# Side-chain choices in a minibinder against a bacterial nucleotidyltransferase domain protein

This site asks a binder to cover exposed hydrophobic side chains while accommodating the charges among them. It lies on a bacterial polymerase beta nucleotidyltransferase domain-containing protein, where a helix presents leucine and methionine beside three carboxylates and a lysine, then runs into a largely nonpolar loop.

Target sequence: MSKFGLKAEVIEQMNNVFSRFKNIEKVLIYGSRAKGNFRYNSDIDLSLLGAISYNDLLKIEMQLDDLLLPYKIDLSVFEKIENEDLKEHIRRVGKVFAC

The starting binder has 91 residues: PPEETPEERKERLALLRWAIMQMVKRYYKHYKIAKDHPDEKLKKKQKEMLKEPLETREKFVKEYAKLAPEAKKHIEEMREMLKEVREGLAQ

In silico complex, binder last:
């Protein structure tokens, strides 16, 4: 069964990476995949909730990249987003990807 | 399982090339941030964090080069970025 237009295997691989970082409280997906108007090659837009340092973000990104998925993954730390319009968008349309 | 057609193989290798290039570019970006970091303690820590992942990136590019030797320009670009990182992390 797929969620957000992604195969279960893809979601499992990504969640396995996230599970290695205990300071990740939740992962939200937003953008077209959360809204349901995605295309096959749409980006995976994710925002991480928790006390996540730059060094943690670096490690997470590198481990996601090791999966060699055919998707562009846009990863941010929610608490560090400065654009309030983006934060409000994520609050409104964001769905739990991992918790 | 059905044999992969030449067209399907070409598409699969193009997607793989794209994925590896994105991985190498992001890694290279992080190296540039680390090497130019104004705080010497953080610079050393971030450079240390980049050492282990270098080997896997070099392996992915090497294996891709075996599969698609015709993609020479992309392979050369990725190798040059990783060579710069290796030389910079060795200091």
């Amino acid at each position: 069964m797929s969620k957000f237009g992604l195969k279960a295997e893809v979601i499992e691989q990504m969640n396995n990476v996230f599970s290695r970082f205990k300071n990740i409280e939740k992962v939200l997906i937003y953008g077209s995949r959360a809204k349901g108007n995605f295309r096959y090659n749409s980006d995976i837009d994710l925002s991480l909730l928790g006390a996540i340092s730059y060094n943690d973000l670096l490690k997470i990104e590198m481990q996601l990249d090791d999966l060699l998925l055919p998707y562009k993954i846009d990863l941010s730390v929610f608490e560090k987003i400065e654009n309030e319009d983006l934060k409000e968008h994520i609050r409104r349309v964001g769905k739990v990807f991992a918790c | 399982p059905p044999e992969e057609t030449p067209e399907e193989r070409k598409e699969r290798l193009a997607l793989l090339r794209w994925a590896i290039m994105q991985m190498v570019k992001r890694y290279y970006k992080h190296y540039k941030i680390a090497k130019d970091h104004p705080d010497e303690k953080l610079k050393k820590k971030q450079k240390e964090m980049l050492k282990e992942p270098l080997e896997t990136r070099e392996k992915f590019v090497k294996e891709y080069a075996k599969l698609a030797p015709e993609a020479k320009k992309h392979i050369e670009e990725m190798r040059e970025m990783l060579k710069e990182v290796r030389e910079g992390l060795a200091q």

Every structure and outcome here comes from prediction, and none has been measured. The binder meets the site with two helices. Each design is made from the reference, the best sequence so far, and is ranked against it.

1. Leu50→Ile with Arg57→Val ranks far lower than the starting reference, with no reliable placement on the target. Both sit on binder helix 2, where Leu50 only grazes target Met62, while Arg57 hydrogen-bonds to the Met62 backbone and forms a salt bridge with target Asp66. Valine can make neither interaction, a plausible cause, though this pair cannot separate the mutations.

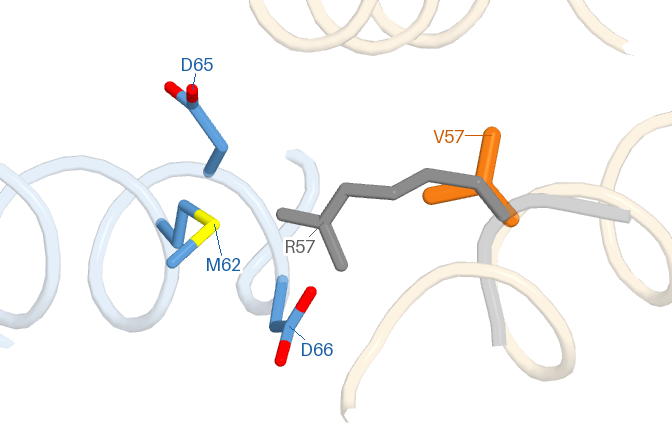
Arg57→Val overlaid on the reference pose near target Met62, Asp65 and Asp66, with the old side chain gray, the new orange and target residues blue. In every panel, a dashed line is a polar contact in that particular model; the text goes by what most predictions agree on, which may be fewer bonds.

2. Met23→Leu with Lys45→Tyr ranks lower. In the reference, Met23 on helix 1 lies against target Asp65 and Leu68, and Lys45 on helix 2 just brushes target Asn55. The variant's pose is uncertain, so either the branched leucine or the bulky tyrosine could be responsible.

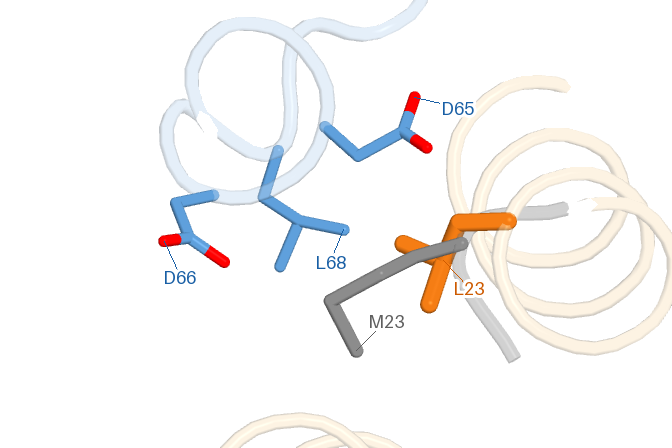
Met23→Leu beside target Asp65, Asp66 and Leu68.

3. Met49→Ile ranks higher and becomes the reference. From helix 2, both side chains pack against target Asn55, Leu58 and Lys59, so the contacts alone do not explain the gain. Perhaps the less flexible isoleucine covers this patch at a smaller cost in conformational freedom.

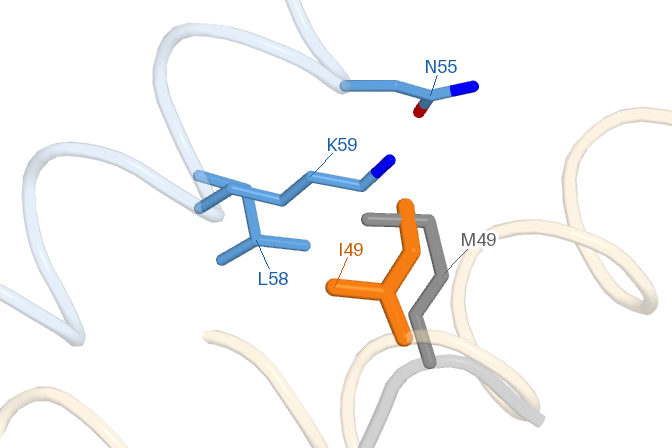
Met49→Ile among target Asn55, Leu58 and Lys59.

4. Combining His30→Gln and Pro53→Leu gives a design that ranks far lower. Binder His30, on helix 1, hydrogen-bonds to target Tyr54 and Glu61 and rests on Leu58, while Pro53 on helix 2 meets target Met62. The variant has no dependable pose. Glutamine may fail to reproduce the ring's contacts, or leucine may crowd the methionine.

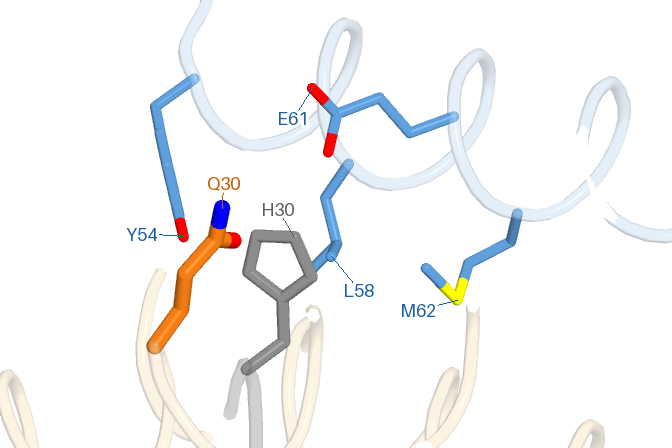
His30→Gln overlaid on the reference pose, with target Tyr54, Leu58, Glu61 and Met62.

5. Arg57→Val on its own ranks far lower, again without a trustworthy pose. This mutation is therefore damaging even without the change at binder position 50 in design 1. A short, nonpolar side chain has nothing to offer the target's Met62 carbonyl or Asp66 carboxylate, which probably explains the drop.

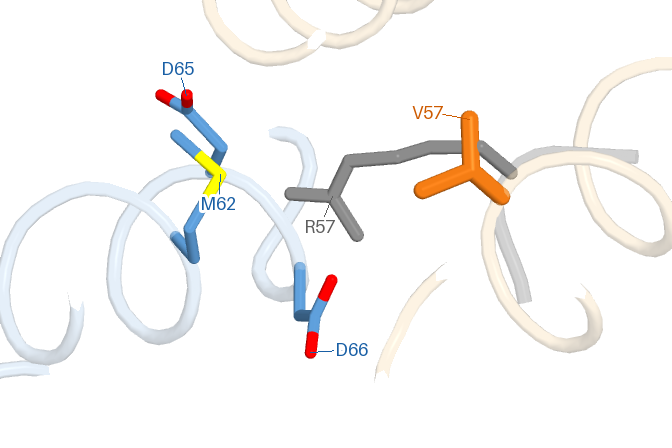
Arg57→Val overlaid on the reference pose, with target Met62, Asp65 and Asp66.

6. With Ile49→Trp, the design ranks far lower. Tryptophan keeps isoleucine's contacts with target Asn55 and Lys59 but loses Leu58, the only hydrophobic partner among them. The broad indole seems unable to settle where isoleucine fits.

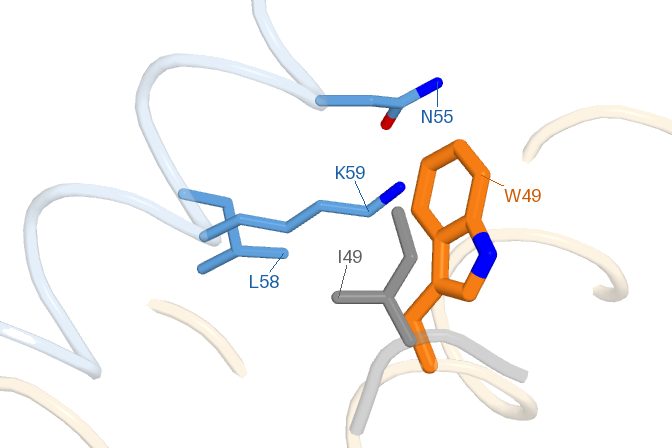
Ile49→Trp with target Asn55, Leu58 and Lys59.

7. Ile49→Arg together with Phe60→Tyr ranks far lower. Arginine still reaches target Asn55, Leu58 and Lys59, but brings its positive charge close to that lysine. Further along binder helix 2, tyrosine lies on target Leu68 as phenylalanine does. Repulsion is the likelier explanation, although it is not isolated here.

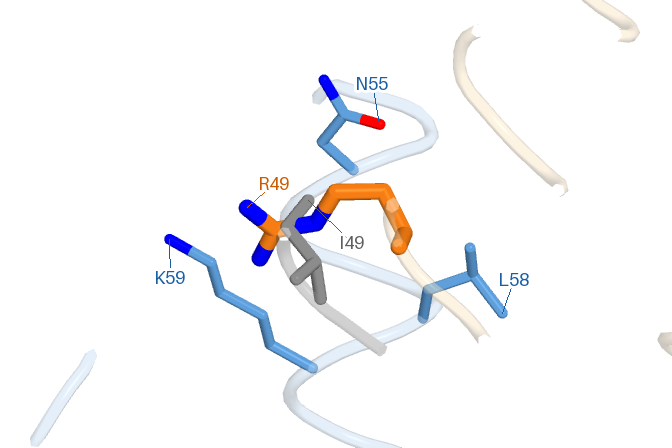
Ile49→Arg with target Asn55, Leu58 and Lys59.

8. Leu50→Arg ranks far below the reference. Binder Leu50 packs against target Leu58 in the current reference, whereas arginine scarcely reaches it. Binder Ile49 also loses Leu58 and Gln46 loses target Tyr54, although Arg57 gains packing against target Met62. A charge here appears to unsettle the surrounding hydrophobic cluster.

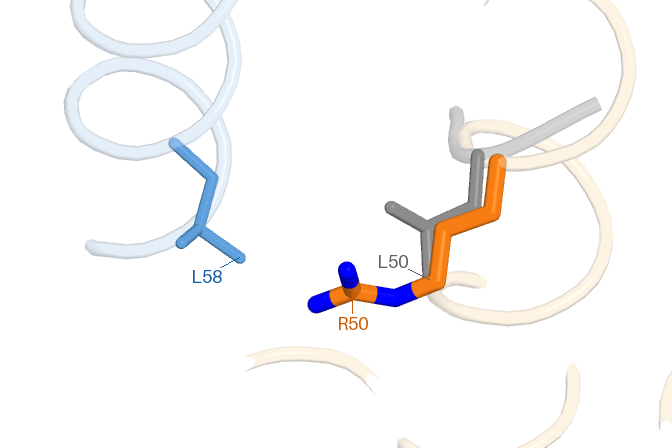
Leu50→Arg beside target Leu58.

9. Ala19→Glu, on helix 1, ranks lower. Alanine touches target Leu68, and glutamate extends that contact to Leu69 and Pro70, but binder Trp18 comes away from target Pro70 and Tyr71. The longer, charged side chain may be displacing a better partner for this nonpolar loop.

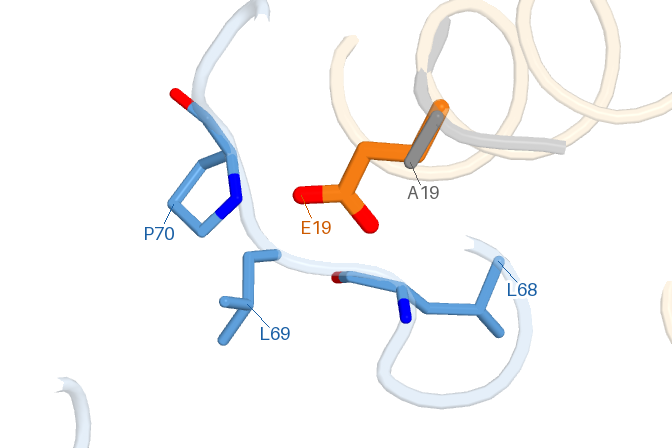
Ala19→Glu with target Leu68, Leu69 and Pro70.

10. The Arg57→Phe design ranks far lower and cannot be placed with confidence. Phenylalanine offers much more bulk than valine, yet still no hydrogen bond to the target's Met62 backbone and no charge for Asp66. That points to arginine's polar end as the important feature.

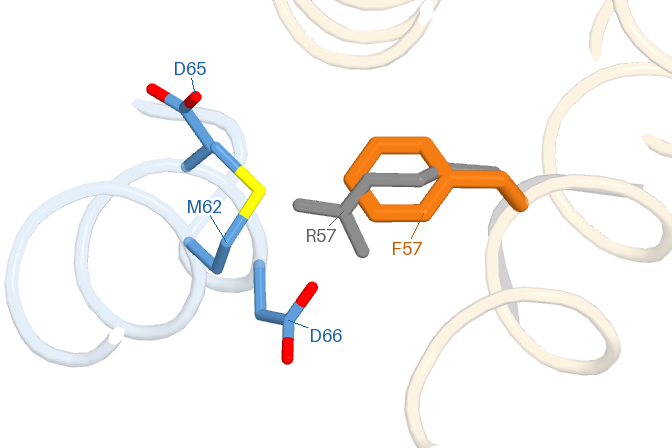
Arg57→Phe overlaid on the reference pose, with target Met62, Asp65 and Asp66.

11. Gln46→Ile ranks about level with the reference and is not kept. Either side chain on helix 2 leans against target Tyr54, suggesting that this contact does not need the amide.

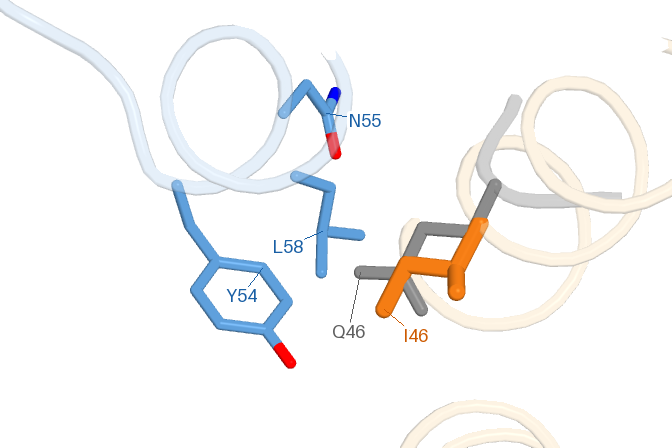
Gln46→Ile with target Tyr54, Asn55 and Leu58.

12. Ile49→Lys ranks far lower. Isoleucine's packing against target Asn55, Leu58 and Lys59 gives way to a pose too uncertain to interpret. As a single mutation, it strengthens the inference from design 7 that positive charge is unwelcome beside target Lys59.

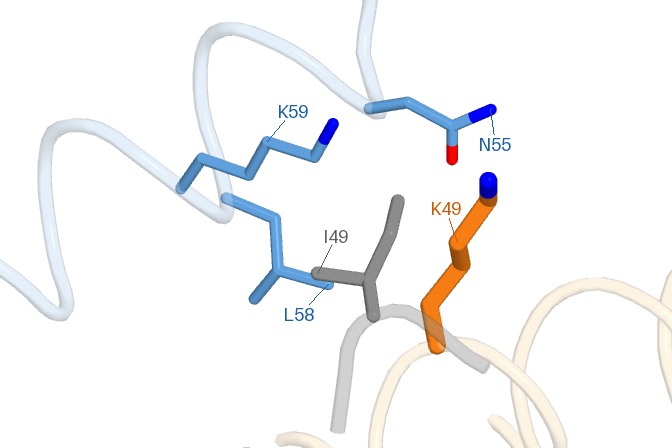
Ile49→Lys with target Asn55, Leu58 and Lys59.

13. Paired, Ala19→Phe and Ile49→Arg rank far lower, and no convincing pose emerges. Phenylalanine might crowd target Leu68 where alanine fits, and arginine might again repel target Lys59. Since every positive residue tried at binder position 49 accompanies a large drop, we learn little about phenylalanine itself.

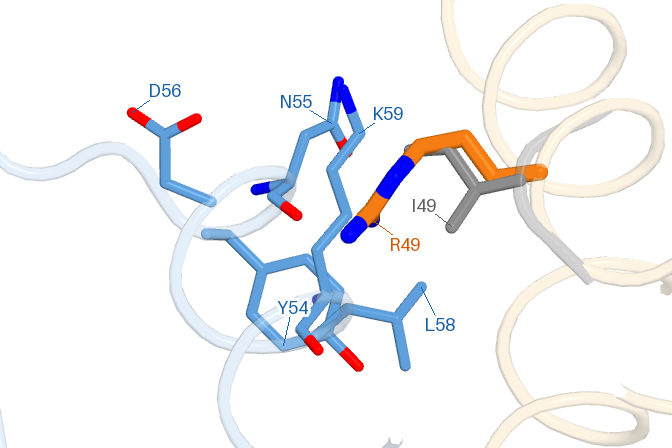
Ile49→Arg overlaid on the reference pose, with target Asn55, Leu58, Lys59 and their neighbors.

14. Met23→Ala ranks far higher and joins Ile49 in the new reference. Alanine keeps methionine's contact with target Asp65 and gives up Leu68. Elsewhere on helix 1, binder Leu15 gains packing against target Pro70, and binder Leu16 against target Leu68. Removing bulk probably lets the helix seat better against the loop, so the benefit appears about two turns from the mutation.

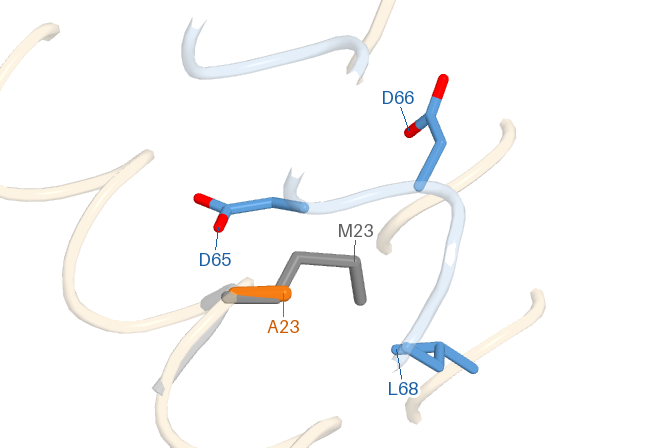
Met23→Ala beside target Asp65, Asp66 and Leu68.

15. Leu42→Gln leaves the ranking essentially unchanged, and the reference stands. Leucine on helix 2 has no consistent target contact, while glutamine hydrogen-bonds to target Asn55. Such a peripheral bond may do little more than replace one made with water.

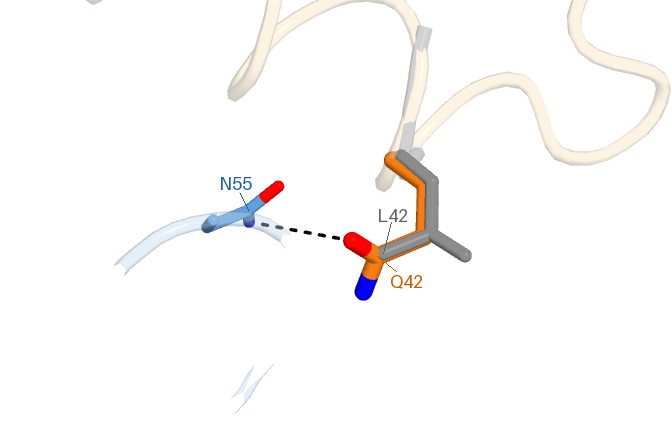
Leu42→Gln beside target Asn55.

16. Arg57→Pro ranks far lower, with no credible pose. Proline cannot replace arginine's bonds to the target's Met62 backbone and Asp66, and it may also distort helix 2. The improved packing of helix 1 apparently cannot compensate.

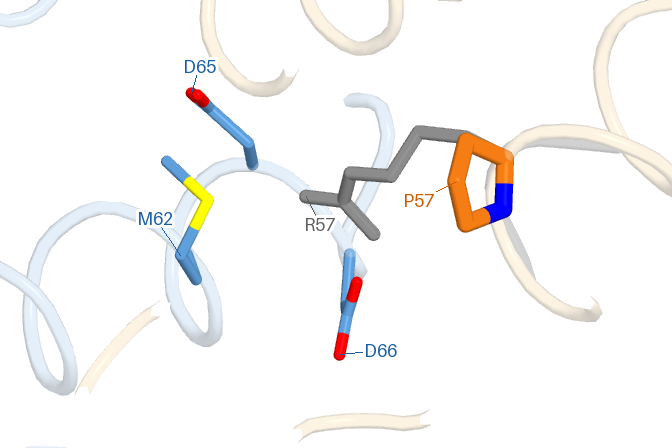
Arg57→Pro overlaid on the reference pose, with target Met62, Asp65 and Asp66.

17. With Phe60→Asn the design ranks about the same, so phenylalanine stays. Its ring lies against target Asp66 and Leu68, whereas asparagine only skims Leu68. That packing seems to contribute little, however useful it looks in the model.

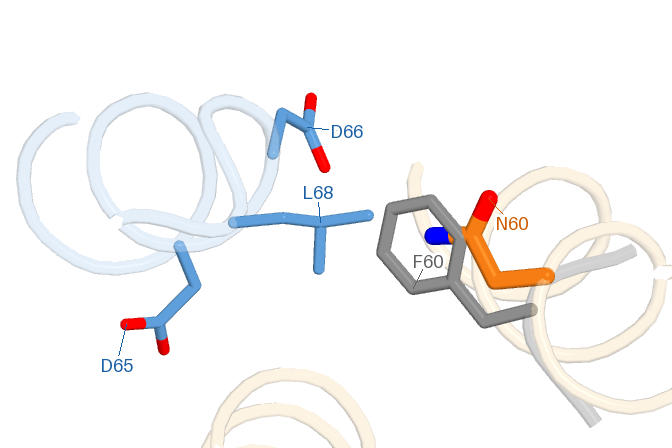
Phe60→Asn with target Asp65, Asp66 and Leu68.

18. Arg26→Asn with Lys45→Glu ranks higher, and both are kept. On helix 1, arginine's packing against target Glu61 and Asp65 and its salt bridge to Asp65 give way to a hydrogen bond from asparagine to Asp65. On helix 2, glutamate hydrogen-bonds to target Asn55, which lysine hardly reaches. Shorter polar side chains may suit these distances better, but neither mutation can be credited alone.

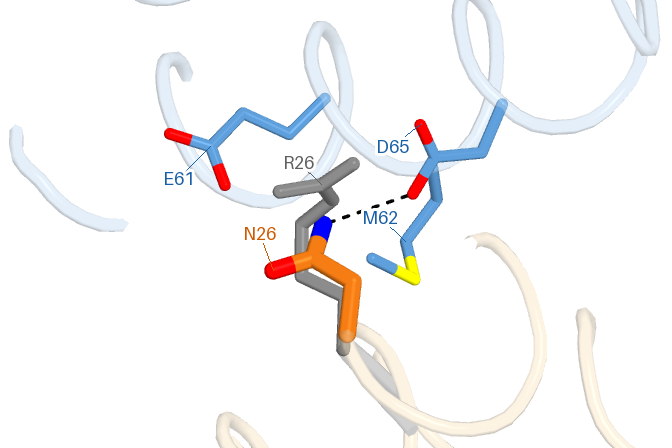
Arg26→Asn with target Glu61, Met62 and Asp65.

Design 18 is the best overall, carrying Met23→Ala, Arg26→Asn, Lys45→Glu and Met49→Ile. It ranks far higher than the start, and its interface is predicted with confidence.

Final sequence: PPEETPEERKERLALLRWAIMQAVKNYYKHYKIAKDHPDEKLKKEQKEILKEPLETREKFVKEYAKLAPEAKKHIEEMREMLKEVREGLAQ

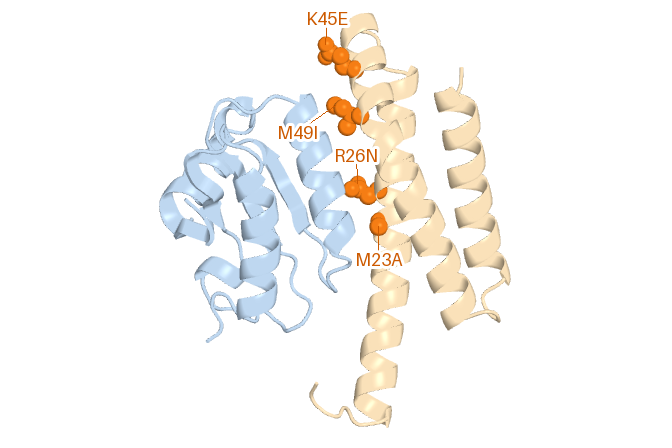
The final complex, with the target pale blue, the binder pale orange and side chains that differ from the start as orange spheres.

On binder helix 2, the predictions favor arginine at position 57, bonded to the target's Met62 backbone and Asp66. They also favor aliphatic side chains over target Leu58, with isoleucine at 49 and leucine at 50. On helix 1 they favor alanine at 19 and 23, which seems to leave room for binder Leu15, Leu16, Trp18 and Ile20 to cover the target loop from Leu68 to Lys72. Binder Tyr27, His30 and Pro53 surround target Met62, with His30 also bonding to target Glu61, though none is tested alone.

Binder Asn26 and Glu45 are favored as a pair, hydrogen-bonding to target Asp65 and Asn55, while binder positions 42, 46 and 60 tolerate the single substitutions tried. The predictions argue against replacing Arg57 with a nonpolar residue, placing positive charge at 49 or 50, enlarging 49 to tryptophan, or putting glutamate at 19.